Editing a Helical Minibinder Against NusG

The surface this binder covers is a patch of strands and loops, edged by a short stretch of helix, that mixes hydrophobic side chains with charged ones. It belongs to the transcription termination/antitermination protein NusG from Clostridia incertae sedis. All structures and binding outcomes described here come from calculation, not from experiment.

Target sequence: MADLVQPQWYVVHTYSGYENKVKANLEKIIENNGLEDMIQEISIPIEEAIEIKNNRRRTVQRKLLPGYVLVKMRMTEDSWYVVRNTRGVTGFVGGSRPTPLSETDFASIGQTQEIVRVDIEPGDEVRILAGPFKDWTGRVTEIDKQLKRIRVLVTMLKRELAIDLAYDEVVRIAD

Starting binder: GVEEEIRSAVRDFAPVMMEIAREIEENEDDEELRRHLERSLAANFRALAIIIRLIMEEEARERAQ

A model of the two together, with the target as the first chain:
Amino acid sequence: MADLVQPQWYVVHTYSGYENKVKANLEKIIENNGLEDMIQEISIPIEEAIEIKNNRRRTVQRKLLPGYVLVKMRMTEDSWYVVRNTRGVTGFVGGSRPTPLSETDFASIGQTQEIVRVDIEPGDEVRILAGPFKDWTGRVTEIDKQLKRIRVLVTMLKRELAIDLAYDEVVRIAD
Amino acid sequence: GVEEEIRSAVRDFAPVMMEIAREIEENEDDEELRRHLERSLAANFRALAIIIRLIMEEEARERAQ
């Protein structure tokens, strides 16, 4: 088999603040040179929280690995060279013989985590901010914090209709 | 070297961790938000520890030669 080297996740150091630029640059190099099988995925793990406070939406994002980018790749001399020479990369953690992240370490730090906080509870009255029911009001019946969804019951001429909305598509009406 | 790599990691992580710590202090009365911020701080600390371990494993391999 021509692909005996299995892809693994590696930690790549960048200049501070260059993580997104490095990702974009490397993605362009991969596309232009047909390297998608060799260098398969580039991750900048972040925490993302959507806060709804005082009827205002705010997104808070923090990098879990400031100054670092994770790259899923088949490690060969050729792939190492491509990544190492990408603009903004200072090198692999582990130098010329980088140690890949273990599956346990990658699971703890290698995926984007969303931490959602809302001040909306079941029973709250909300106003809908987007979609076909914009400006309607309804009552929250269910909240799924993991999926960032809420179910809102609206009244439509003698009928009640349950609709599913994102957290940022509603605002709580103060009593 | 190892010292430079560790210093660079700390320099990159410290501002983020300090901001989270400040937000914990600013939001003590909001238990749900404070709990999320504490998990975020722990996640950043764990990430830094993993980076430092990878750096130190390289040094150990070089010494074993």

The binder has two helices. The first lays F13 against target L65, P66 and Y68, while the second sets A47, I50, I51 and L54 along target V11, L65, V93 and I109. Each step edits the best design so far, called the reference, and is compared with it.

Step 1 combines F13L, L37V, L54G and E58K, and predicted affinity is far lower. No reliable bound structure emerges. Binder F13 loses its ring, and L54 loses the side chain that covers target V11, V93 and T99. Either loss could matter, but the four edits cannot be separated.

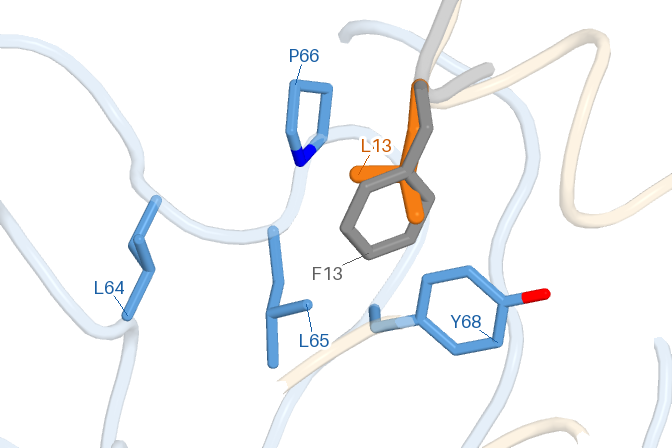
F13L beside target L65, P66 and Y68, with the old side chain gray, the new one orange and target residues blue. The close-ups each come from a single predicted structure, whose polar contacts are dashed; the discussion ignores those that don't recur across predictions.

Step 2, D12M with I51S, is strongly disfavored by the calculation. The binder's placement is again uncertain. In the reference, D12 lies against target P66 and G67, and I51 against target V11, L65 and Y68. A small, polar serine would probably leave that hydrophobic patch poorly filled.

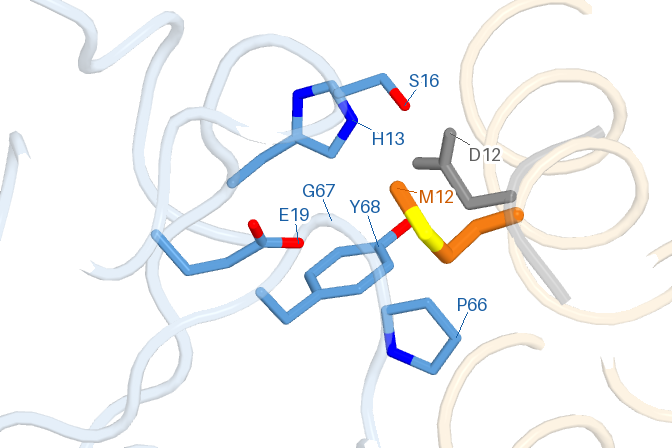
D12M near target H13, P66 and G67, with the variant laid onto the earlier pose.

In step 3, A43L and I50L rank lower. Binder position 43 only grazes target E47 and L64 with either side chain. The leucine at 50 keeps target D105 and I109 and adds L101, so the contacts do not explain the decline.

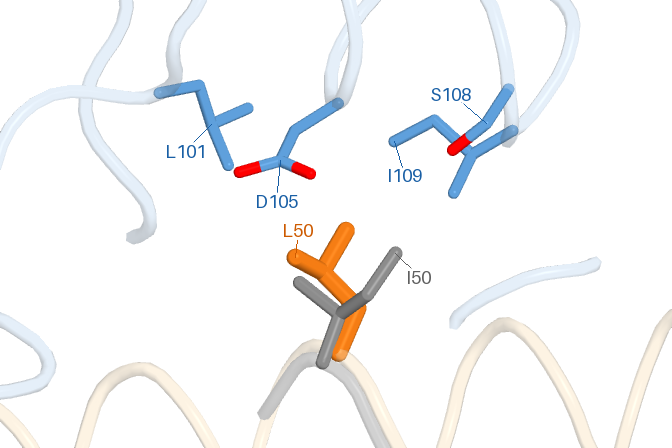
I50L among target L101, D105, S108 and I109.

Step 4 pairs I20L with I50E and is predicted to be very harmful. The model cannot place this variant with confidence. I20L is a mild exchange beside target R62, whereas I50E puts a negative charge near target D105 and the nonpolar I109, a plausible source of trouble.

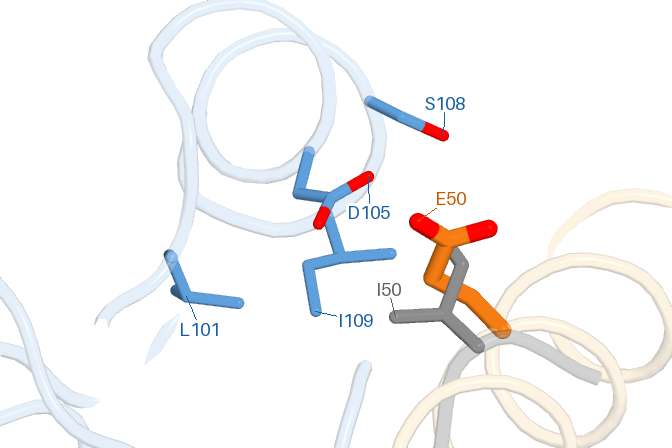
I50E with target L101, D105, S108 and I109.

With D30K and A47F in step 5, predicted affinity falls sharply. The loop lysine merely brushes target V118. The phenylalanine keeps target L65 and I109 and reaches P45 and Y68, but the binder shifts, gaining some contacts while losing those to target H13, R62 and I115. The ring may be too bulky for the original fit.

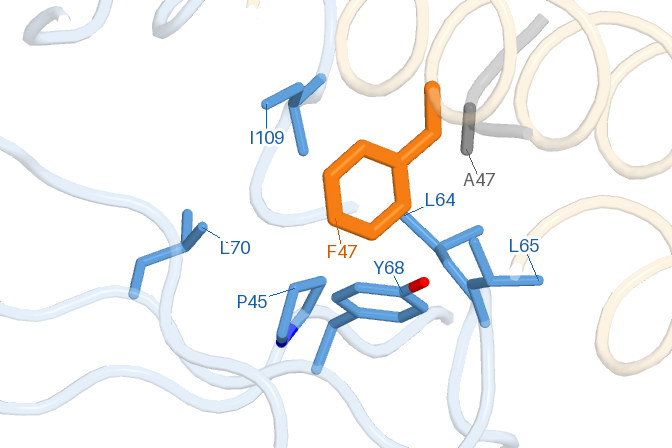
A47F among target P45, L65, Y68 and I109.

Step 6 makes I20M, I50A, I51Y and Q65Y, and ranks far lower. There is no dependable model of the complex. Shrinking binder I50 could leave a gap over target I109, and enlarging I51 could crowd target V11, L65 and Y68.

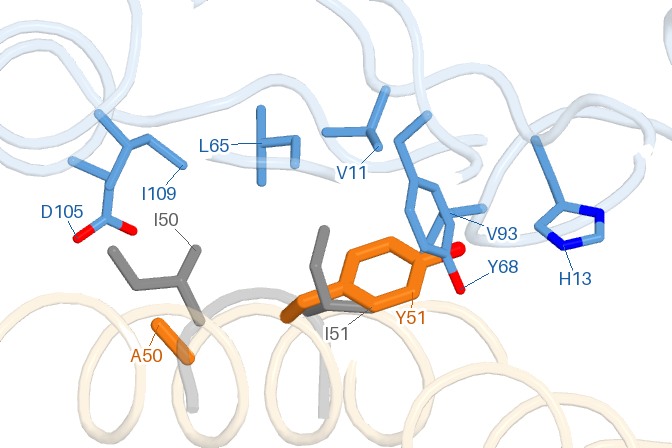
I51Y and I50A near target V11, L65, Y68 and I109, with the variant laid onto the earlier pose.

Step 7, A47N with E58G, is favored by the calculation. The asparagine stays against target L65 and I109 and adds a hydrogen bond to the backbone of target L64, as a compact amide is well suited to do. Glycine at 58 gives up most of the contact with target G94, while binder E62 gains hydrogen bonds to target S96. Either edit may contribute, and both enter the reference.

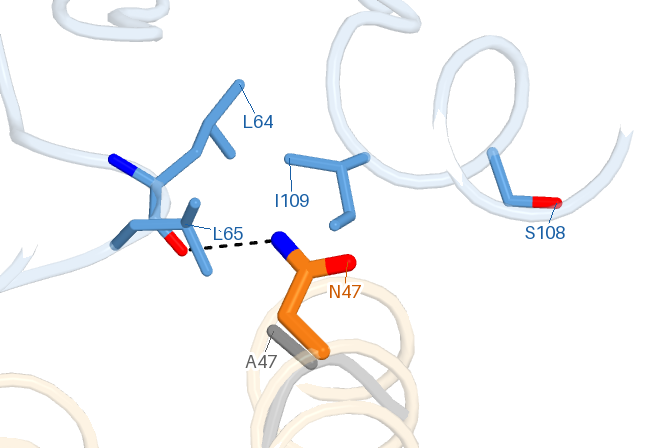
A47N beside target L64, L65 and I109.

F13L, R39E, I51L and E62L make up step 8, whose predicted affinity is much lower. Binder L13 no longer reaches target L65, and L62 cannot make the side-chain hydrogen bonds to target S96. L51 retains target L65 and Y68, and position 39 remains peripheral. New contacts elsewhere apparently fail to compensate.

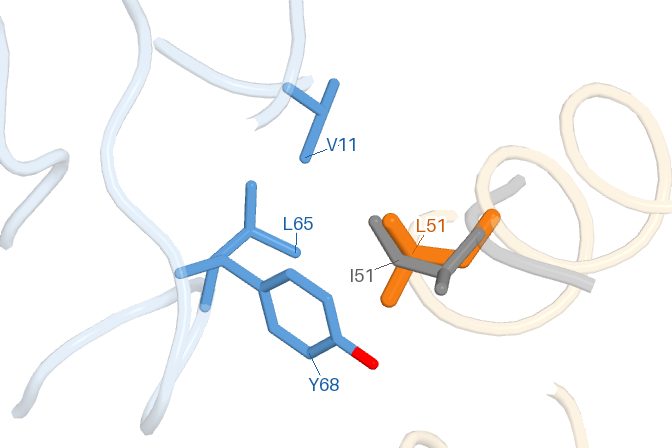
I51L with target V11, L65 and Y68.

Step 9 introduces S8D and N44Y, which together are predicted to be helpful. Binder N44 hardly meets the target, but tyrosine lies against target K63 and L64 and hydrogen-bonds to the K63 backbone, using both its ring and its polarity. D8 trades a hydrogen bond to target H13 for simple contact. The pair is carried forward.

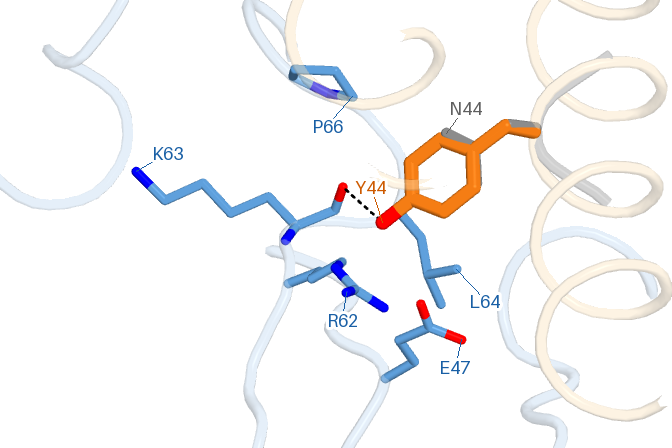
N44Y beside target R62, K63, L64 and P66.

The calculation disfavors step 10, E5R with G58M. Binder position 5 stays loosely associated with the target loop around G94. Methionine rests on G94 itself, but the hydrogen bond from binder L54's backbone to target T99 is lost, as is one from binder E62 to target S96. Added bulk may disturb the fit along this loop.

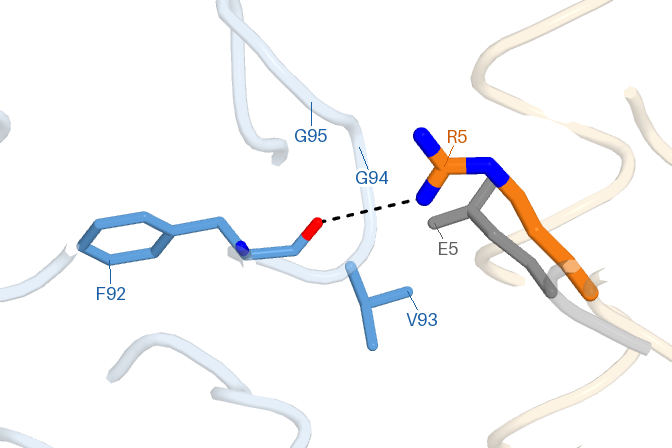
E5R near target F92, V93, G94 and G95.

Step 11, E23Q with A43L, ranks about level with the reference, which stays. Glutamine gives up the salt bridge to target R62, and leucine makes only glancing contacts. Binder E5 and L33 gain contacts with target G94 and I52, so the bridge may be dispensable or its loss offset.

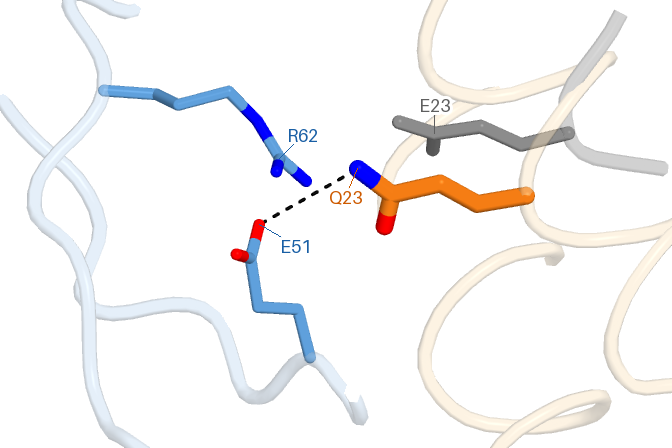
E23Q near target E51 and R62.

A43L returns with F45I in step 12, and the pair is predicted to be harmless but is not kept. Binder L43 now touches target L64, while position 45 stays clear of the target. This tolerance of A43L makes I50L the likelier cause of the decline in step 3, although the reference has since changed.

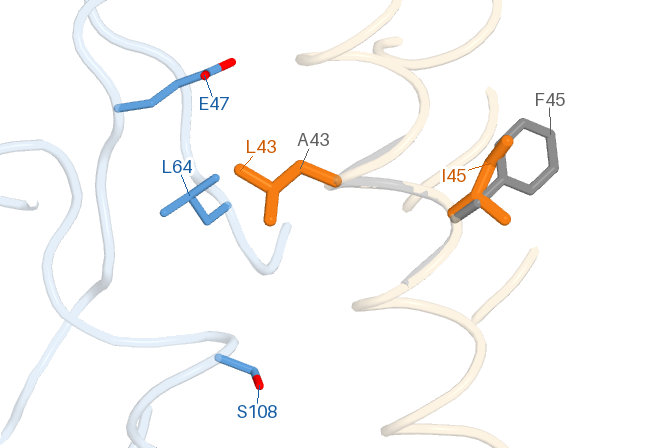
A43L and F45I with target E47, L64 and S108, the old binder laid onto the new pose.

Step 13 tries Y44E and N47L, and predicted affinity drops steeply. Both binder residues still touch target L64, and the leucine keeps target L65 and I109, but the hydrogen bonds to the backbone of target K63 and L64 disappear. Nonpolar contact alone seems a poor substitute along this stretch.

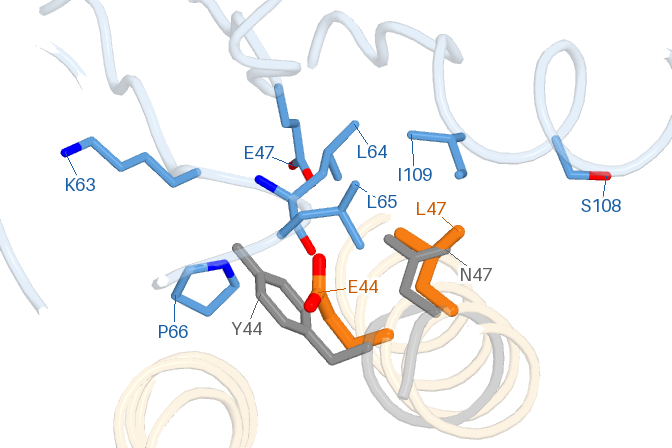
N47L and Y44E beside target K63, L64, L65 and I109.

Step 14 brings V2A, E23Q, A49S and L54M, and ranks higher. The long, flexible methionine keeps leucine's contacts with target V11, V93 and T99 and extends to L101. Binder positions 2 and 49 make no stable contact, and Q23 again lacks the salt bridge. Binder L33 and H36 settle against target I50, and E5 bonds to the target G94 backbone. L54M is a plausible contributor, though not isolated, and all four edits join the reference.

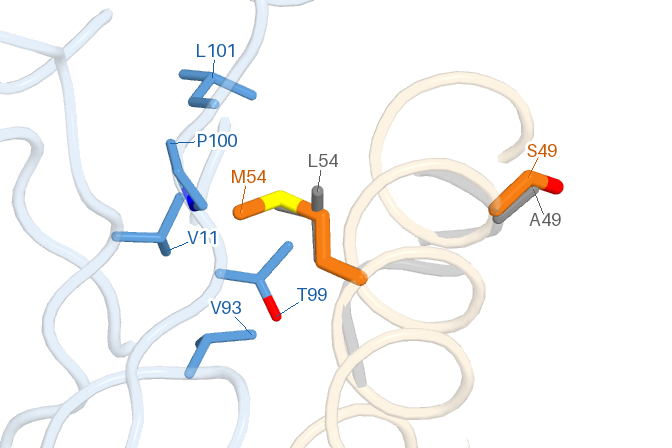
L54M and A49S with target V11, V93, T99 and L101.

In step 15, H36T and Y44Q leave predicted affinity essentially unchanged, and the reference stands. Threonine exchanges contacts with target I50 and Q113 for V116. Glutamine loses the tyrosine's other contacts but preserves the hydrogen bond to the target K63 backbone. Since E44 lacked that bond, it may matter more than the ring.

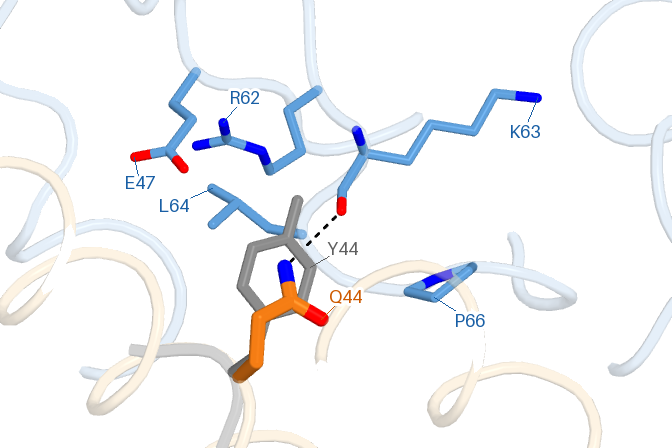
Y44Q beside target R62, K63, L64 and P66.

Step 16, F13Y with L33Q, is predicted to be harmful. The tyrosine keeps target L65, P66 and Y68 and adds a hydrogen bond to the target L64 backbone. The polar glutamine, however, largely withdraws from target I50 and I52, and binder I51 loses target L65. Lost hydrophobic contact may outweigh the new bond.

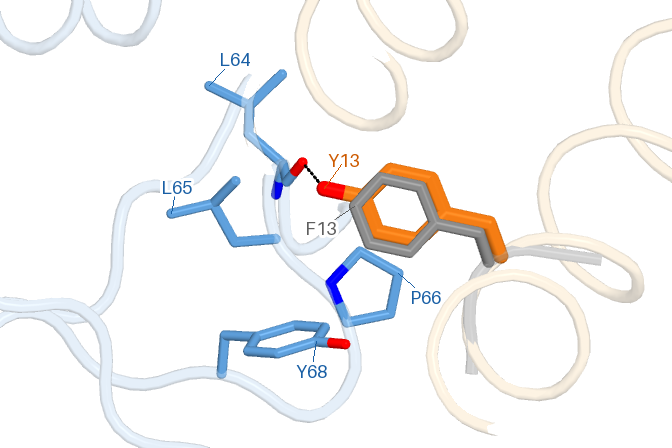
F13Y among target L64, L65, P66 and Y68.

The best design overall is that of step 14, which ranks far above the start and has a confidently predicted interface. It carries V2A, S8D, E23Q, N44Y, A47N, A49S, L54M and E58G.

Final binder: GAEEEIRDAVRDFAPVMMEIARQIEENEDDEELRRHLERSLAAYFRNLSIIIRMIMEGEARERAQ

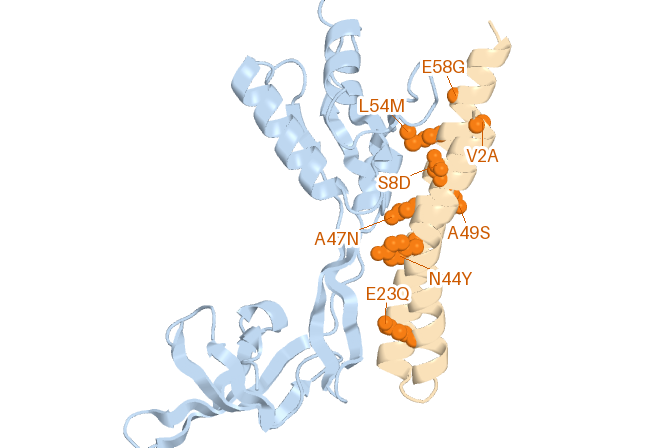
The whole final complex, target pale blue and binder pale orange, with side chains that differ from the start as orange spheres.

Because the edits come in groups, the lessons are inferences. The predictions favor a closely fitted hydrophobic core: phenylalanine at binder position 13 over target L65, P66 and Y68, isoleucines at 50 and 51 against target I109 and V11, and methionine or leucine at 54 by target V93 and T99. Leucine at 33 suits target I50 and I52.

Beside this core, the predictions favor side chains that hydrogen-bond to the target backbone: tyrosine or glutamine at binder position 44 for K63, asparagine at 47 for L64, and glutamate at 62 for S96. Binder E32 and R53 retain salt bridges to target K145 and D105, though neither is tested, while positions 23, 43 and 45 appear tolerant. The calculation argues against shrinking or charging the core, placing large rings at 47 or 51, and giving up the backbone hydrogen bonds at 44 and 47.